User: The target is a SecDF P1 head subdomain-containing protein from Ruminococcus, possibly just one domain.

Target sequence: MKQVQTSNAELPKIYNPTNVEIRDNEDENKVIIESSQIEYVCLLDDINGMVLNMKLTADGTDKFADYTKNNIGSAVRFVINGKTVSNPYINVEITDGNINFTGDYTNEEYAAIFSEIKSK

Starting nanobody: EVQLVESGGGLVQAGGSLRLSCAASGSISSIFRMGWYRQAPGKQRVVVASILGSGIIAYSNSVKGRFTISRDNAKNTVYLQMNSLKPEDTAVYYCWLQDDRGVDYWGQGTQVTVSS

Structure prediction before any mutation:
């Protein structure tokens, strides 16, 4: 009788990413959050699907709180390797540096996005 | 309205190769994601491969290393090179496109049959 094992994959965190930014949606060259302002990026496995989570540094948190306060109703660019991956909308001011990017991606797509993120 | 037309399906022996093409026509404002799904007899339609707007490519685990997706943006065409085909790859393959508003478009499907 073979024993069936289920693996509980923990959500990986990528600390101190080097190639991730948040940019302005209208001006694709305007960086709002640079990689040095990001503590980590990880995948969260939620009941409604996967969510890409980003935790900002204290400095990044303050900058993004100010930006989101003044830009409710606008989108931003989630950027990896200089290429826009997602354009989420700002619905509220984000004050805790905890950003959830949701999308209608498959699990394979989320894994592919996450595999593009690098750290030193 | 957007229309997707697949081609390149057929009958092939295990270990063989096929190349699928899908041409998109109509008023296409912005393509956000493109890819291929397949539906085996009695099964649900499942993702095979996709290209995100950024150019990031995703494969299902069952085809990784054997299939290659690519696109020609000038022709609004997506391709699927299928190598080392197995009987398990037998399915109707559907081209799929999602626009920048999240609307999905599907082709009519092309049959791929892999004999043992």
């Amino acid at each position: 009788m073979k024993q069936v094992q289920t693996s509980n994959a923990e959500l990986p965190k990528i600390y101190n990413p080097t190639n991730v930014e948040i940019r302005d949606n209208e001006d694709e060259n305007k960086v709002i959050i640079e990689s040095s302002q990001i503590e980590y990026v990880c995948l969260l496995d939620d009941i409604n699907g996967m969510v890409l989570n980003m935790k900002l540094t204290a400095d990044g948190t303050d900058k993004f709180a100010d930006y989101t306060k003044n830009n409710i109703g606008s989108a931003v660019r989630f950027v990896i390797n200089g290429k826009t991956v997602s354009n989420p909308y700002i619905n509220v001011e984000i004050t805790d540096g905890n950003i959830n990017f949701t999308g209608d991606y498959t699990n394979e797509e989320y894994a592919a996005i996450f595999s593009e993120i690098k750290s030193k | 309205e957007v229309q997707l037309v697949e081609s390149g399906g057929g009958l092939v022996q295990a270990g063989g190769s096929l190349r699928l093409s899908c041409a998109a026509s109509g008023s296409i404002s912005s393509i956000f994601r493109m890819g291929w799904y397949r539906q085996a007899p009695g099964k649900q339609r499942v993702v095979v491969a996709s290209i995100l707007g950024s150019g990031i490519i995703a494969y299902s685990n069952s085809v990784k290393g054997r299939f290659t997706i690519s696109r020609d943006n000038a022709k609004n065409t997506v391709y699927l090179q299928m190598n080392s085909l197995k009987p398990e790859d037998t399915a109707v393959y559907y081209c799929w496109l999602q626009d920048d508003r999240g609307v999905d478009y599907w082709g009519q499907g092309t049959q791929v049959t892999v004999s043992s």

How does the nanobody sit?

Advisor: All structures and binding effects here are predictions from scoring modelled interfaces, not measurements. Numbering runs sequentially along each chain, without an antibody scheme.

In CDR1, R33 forms a salt bridge with target E109, rests against Y105 and hydrogen-bonds to the D104 backbone. In CDR2, S50 hydrogen-bonds to target E109, while L52, I56 and A58 cover the target's helix from E108 to E116. Binder L52 also meets target Y105, and S54 meets target V85.

User: With this as the template, what does the swap R33→L do?

Advisor: It underperforms badly in silico, with no reliable pose. Leucine cannot supply arginine's salt bridge to target E109 or its hydrogen bond to D104, which this template probably needs.

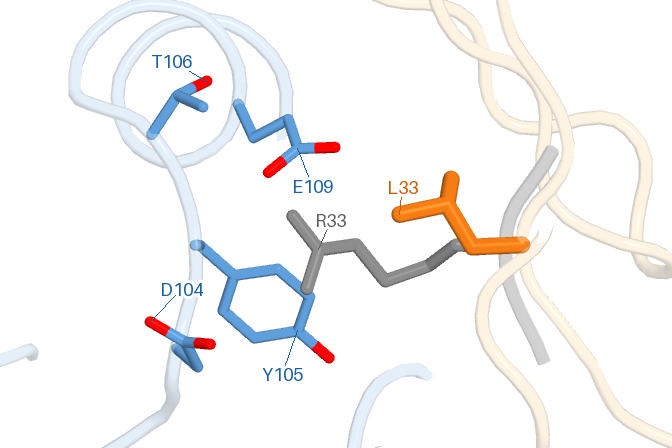
R33→L, with the old side chain gray, the new one orange, and target D104, Y105 and E109 blue. The close-ups each come from a single predicted structure, whose polar contacts are dashed; the description keeps to bonds found in a majority of the models.

User: And R33→H?

Advisor: This also underperforms by a wide margin. Shorter and mostly neutral, histidine likely cannot replace arginine's link to target E109.

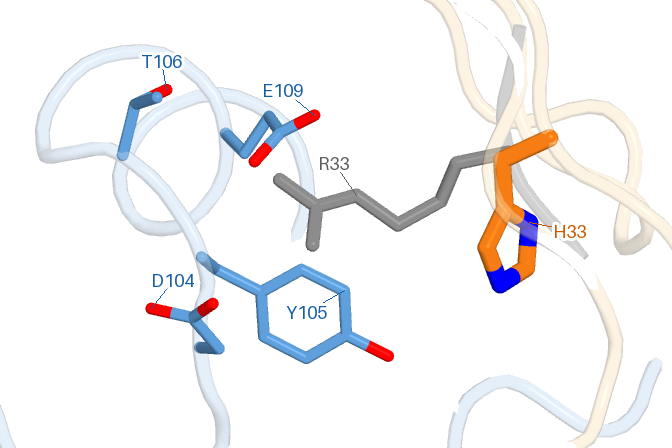
R33→H beside target D104, Y105 and E109.

User: What about R33→L + Q98→R + R101→S?

Advisor: It outperforms the start in silico and becomes the template. L33 keeps only the contact with target Y105. In CDR3, where Q98 grazed target D104, R98 forms a salt bridge with it and hydrogen-bonds to Y105. R101 had no steady partner, whereas S101 hydrogen-bonds to target E28 and, through backbone, R77.

The pose shifts: binder F32 settles against target K83, V85 and I113, L52 leaves target Y105 and E109, and S54 leaves target V85. The new CDR3 contacts may offset losing R33, but no single swap can be credited.

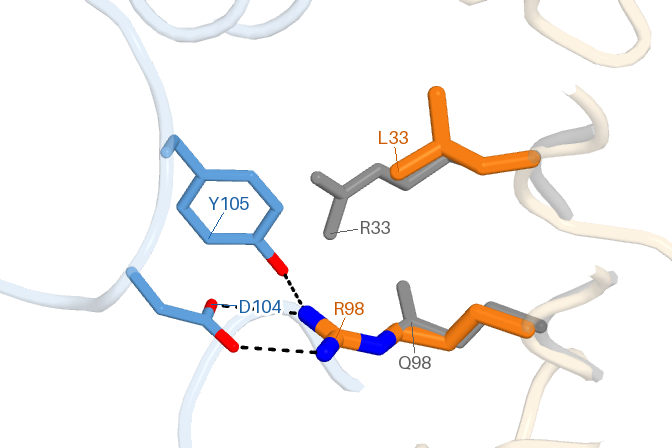
R33→L and Q98→R near target D104 and Y105.

User: How does G102→W fare?

Advisor: It heavily underperforms the new template in silico. G102 in CDR3 just brushes target T84, and the model cannot place the variant reliably, perhaps because tryptophan crowds that strand.

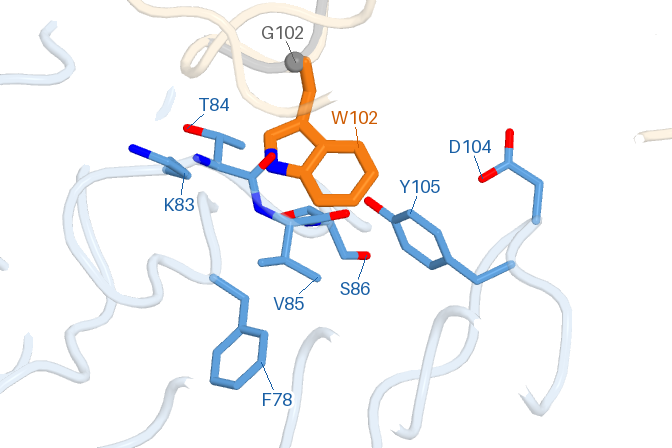
G102→W near target K83, T84 and V85.

User: F32→Y + L52→I + D100→F?

Advisor: The design underperforms severely, leaving the pose uncertain. The swaps alter F32's contact with target K83, V85 and I113, L52's fit against the helix, and D100, which lies against target K83 and pairs backbones with T84. Any could be responsible.

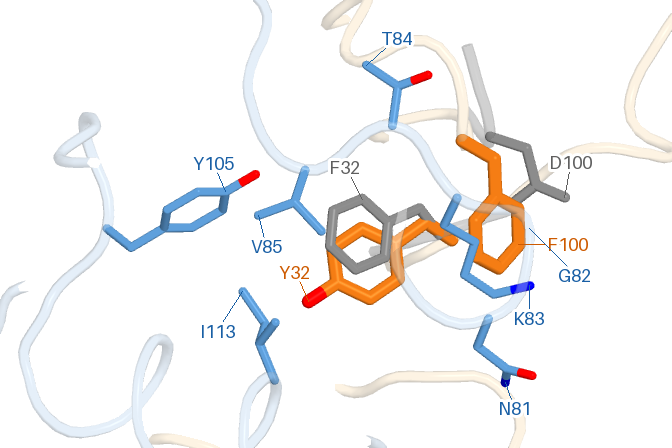
F32→Y and D100→F near target K83, T84 and V85.

User: What happens with G53→D?

Advisor: It outperforms the template in silico and is carried forward. Glycine at this CDR2 position made no lasting contact, while aspartate forms a salt bridge with target K83. That added charge pair plausibly explains the gain.

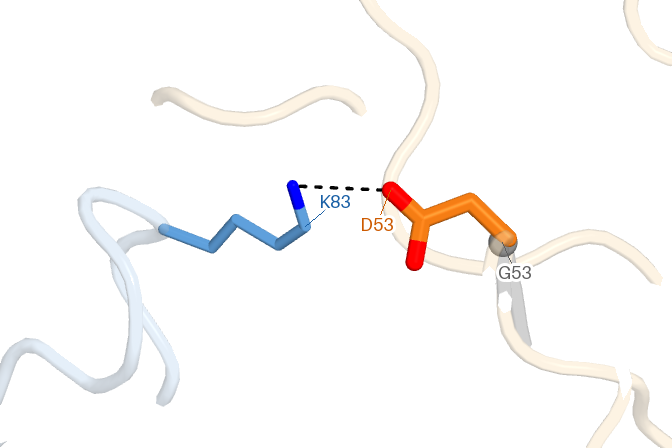
G53→D beside target K83.

User: F32→G + D53→L + Y59→H?

Advisor: Together they underperform sharply, without a dependable pose. Both the F32 ring and the bridge to target K83 are removed, probably costlier changes than altering Y59, a CDR2 residue that only skims target E108.

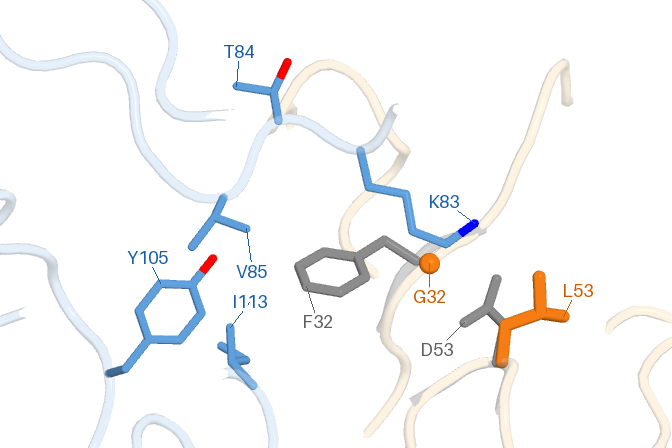
F32→G and D53→L near target K83, V85 and I113.

User: L33→F + S50→D + S54→F?

Advisor: This greatly underperforms in silico. L33 now only brushes target Y105 and I113, but S50 and S54 hydrogen-bond to target E109 and E116 respectively. Aspartate may repel E109, and a phenylalanine side chain cannot keep the E116 bond, though no clear pose confirms either cause.

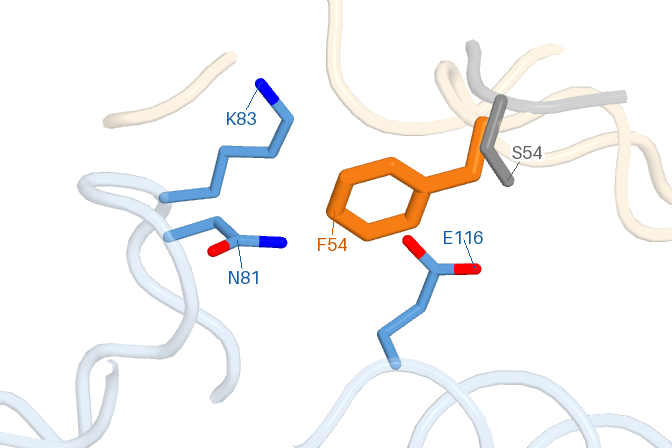
S54→F near target N81, K83 and E116.

User: How about F32→L + L52→A + Y59→D?

Advisor: It underperforms by a large margin and has no settled pose. Smaller side chains at 32 and 52 may leave gaps over target V85, A112 and I113, while D59 would bring negative charge near target E108.

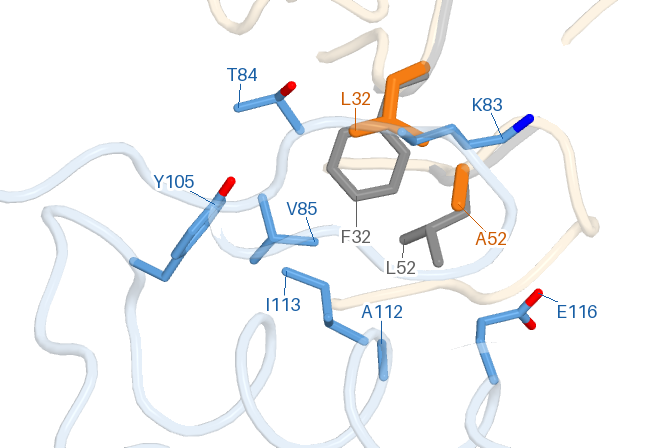
F32→L and L52→A near target V85, A112 and I113.

User: R98→V alone?

Advisor: That swap underperforms drastically in silico. Valine is short and nonpolar, so it presumably forfeits both the salt bridge to target D104 and the hydrogen bond to Y105.

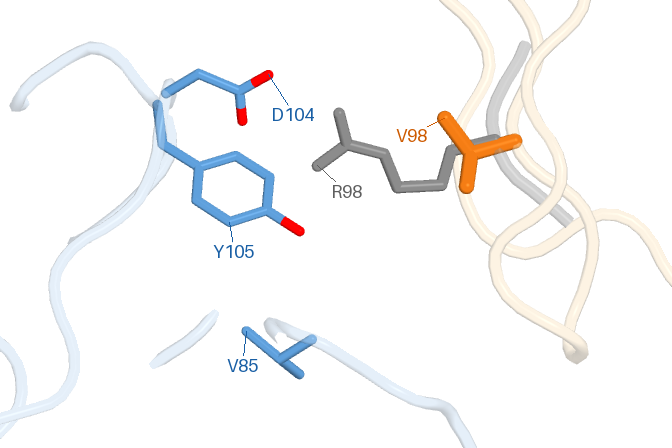
R98→V near target V85, D104 and Y105.

User: D53→G + Y59→R + R98→N?

Advisor: The combination strongly underperforms, and its placement is unresolved. It removes the salt bridges to target K83 and D104, and any attraction between R59 and target E108 apparently fails to compensate.

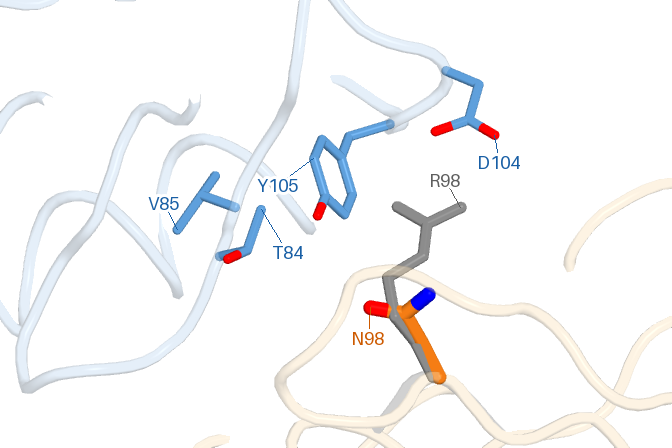
R98→N near target D104 and Y105.

User: What about R98→Q, restoring the starting residue?

Advisor: In silico it underperforms badly, with no trustworthy pose. Glutamine can hydrogen-bond, so the loss suggests that arginine's charge and reach matter beside target D104 and Y105.

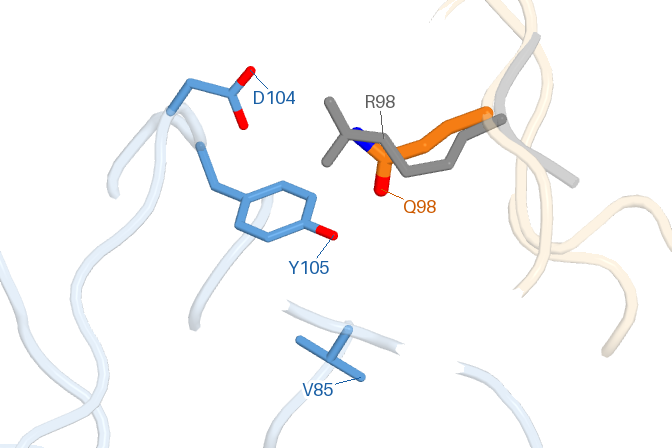
R98→Q near target V85, D104 and Y105.

User: F32→E?

Advisor: It underperforms severely. A carboxylate could pair with target K83, but is probably a poor substitute for a ring against hydrophobic V85 and I113.

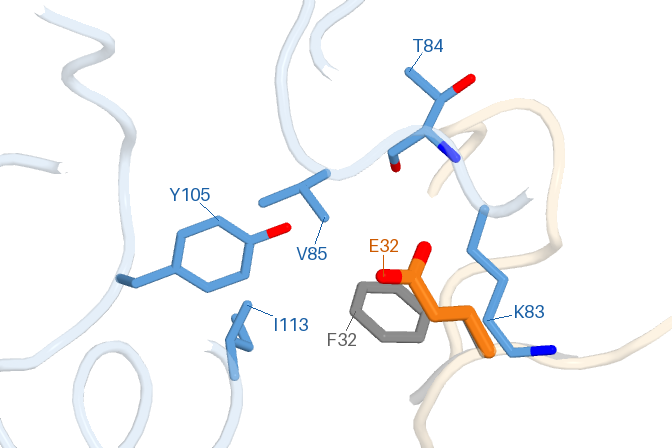
F32→E near target K83, V85 and I113.

User: S50→T?

Advisor: This design outperforms the template in silico and replaces it. Like serine, threonine touches and hydrogen-bonds to target E109. Its extra methyl may steady the hydroxyl, but the unchanged contacts do not explain the gain.

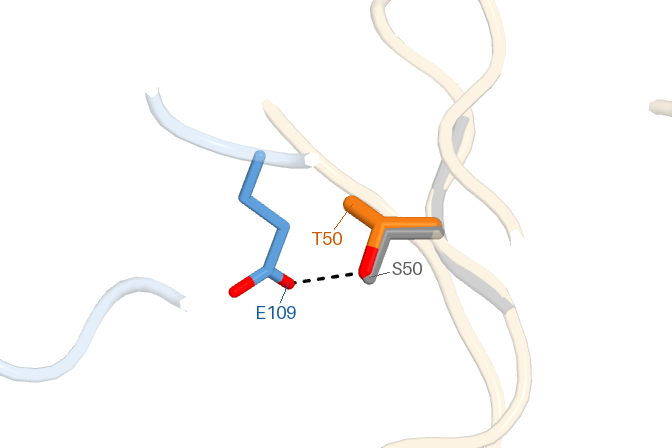
S50→T beside target E109.

User: F32→R + Y59→F + G102→E?

Advisor: These underperform heavily, yielding no reliable pose. Y59 and G102 only graze target E108 and T84 respectively. R32 would put positive charge by target K83 and its hydrophobic neighbours, and E102 may crowd the strand, but the effects cannot be separated.

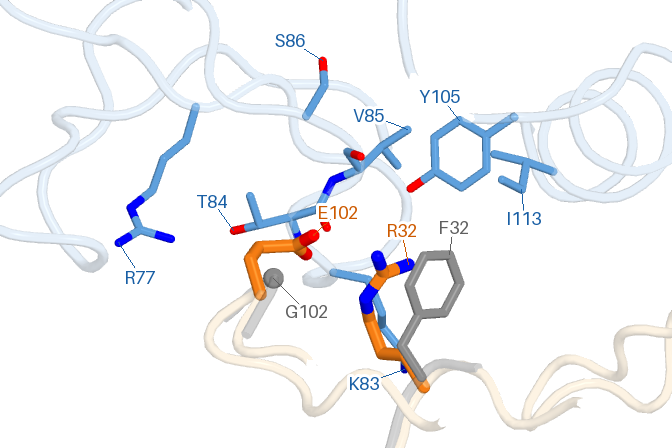
F32→R and G102→E near target K83, T84 and V85.

User: F32→L + R98→K + D100→L?

Advisor: The design underperforms by a long way in silico. Lysine keeps the charge but may miss R98's hydrogen bond to target Y105. The leucines remove a ring and a negative charge beside target K83, and without a firm pose the cause stays open.

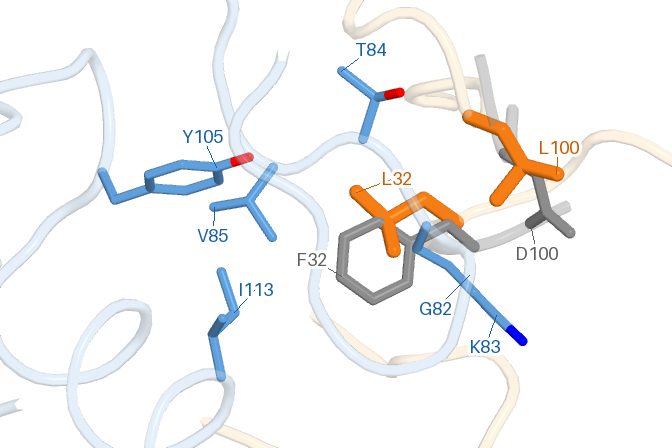
F32→L and D100→L near target K83, T84 and V85.

User: F32→Y + T50→I + Y59→H?

Advisor: It underperforms, though less severely. Y32 keeps target K83 but loses V85 and I113. I50 touches target E109 without the hydrogen bond, and H59, like tyrosine, skims target E108. Elsewhere, R98 gains a hydrogen bond to the target's V85 backbone and A58 loses target E109. The losses seem to outweigh that gain.

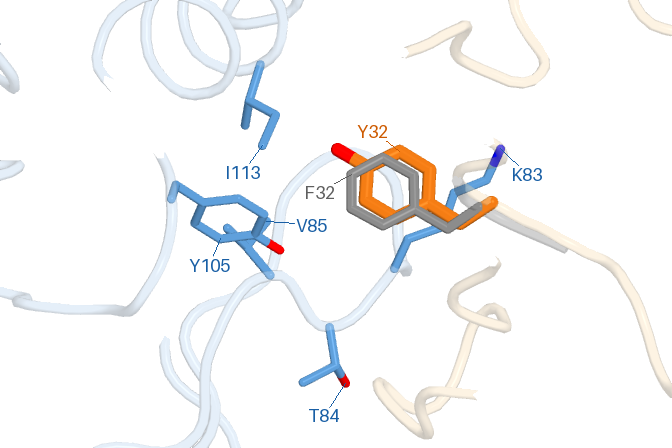
F32→Y near target K83, V85 and I113.

User: S54→V?

Advisor: This greatly underperforms in silico and leaves the pose in doubt. Valine lacks the hydroxyl that bonds to target E116, suggesting that this small polar contact matters.

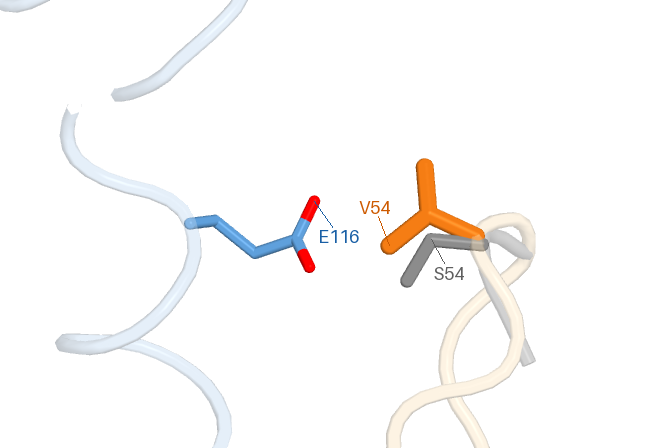
S54→V beside target E116.

User: A58→L?

Advisor: It underperforms the template in silico. Leucine keeps alanine's contacts with target E108 and E109 and adds A112, but binder L52 loses target E116. The extra bulk may nudge CDR2 out of its fit along the helix.

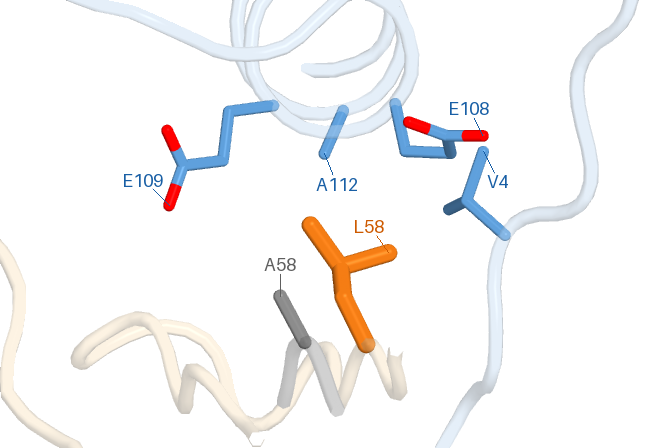
A58→L near target E108, E109 and A112.

User: Which design is best overall?

Advisor: The one carrying R33→L + S50→T + G53→D + Q98→R + R101→S. It far outperforms the start in silico, and its interface is predicted with confidence.

Final sequence: EVQLVESGGGLVQAGGSLRLSCAASGSISSIFLMGWYRQAPGKQRVVVATILDSGIIAYSNSVKGRFTISRDNAKNTVYLQMNSLKPEDTAVYYCWLRDDSGVDYWGQGTQVTVSS

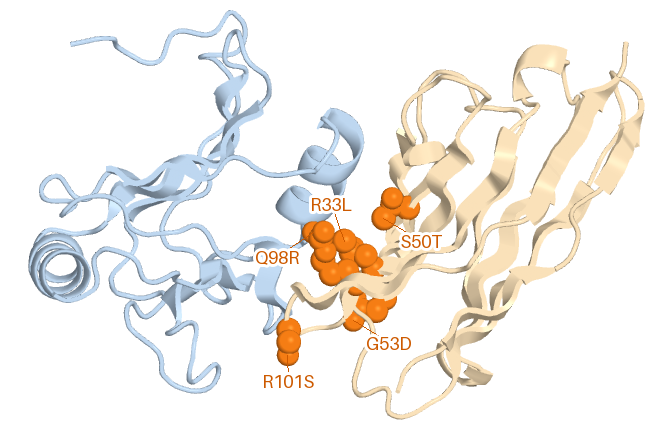
The final complex, with the target pale blue, the binder pale orange and side chains that differ from the start as orange spheres.

User: What does this target want from a binder?

Advisor: The predictions favor hydrophobic contacts flanked by matched polar groups. Binder F32 supplies a nonpolar ring against target K83, V85 and I113. L52 and I56 cover target A112 and E116, a small A58 fits by target E108 and E109, and framework V47 meets target T106.

Around these, the models favor hydroxyls at T50 and S54 for target E109 and E116, an acidic D53 for target K83, and arginine at 98 beside target Y105, although its earlier bridge to D104 is absent from the final model. Binder D100 and S101 hold CDR3 to target T84, E28 and R77, but neither is tested alone.

The predictions argue against glutamate at 32, valine at 54, more bulk at 58 or 102, and shorter neutral residues at 98. Losing R33 is tolerated here only alongside the CDR3 swaps and the shifted pose, so each swap is best judged within its own template.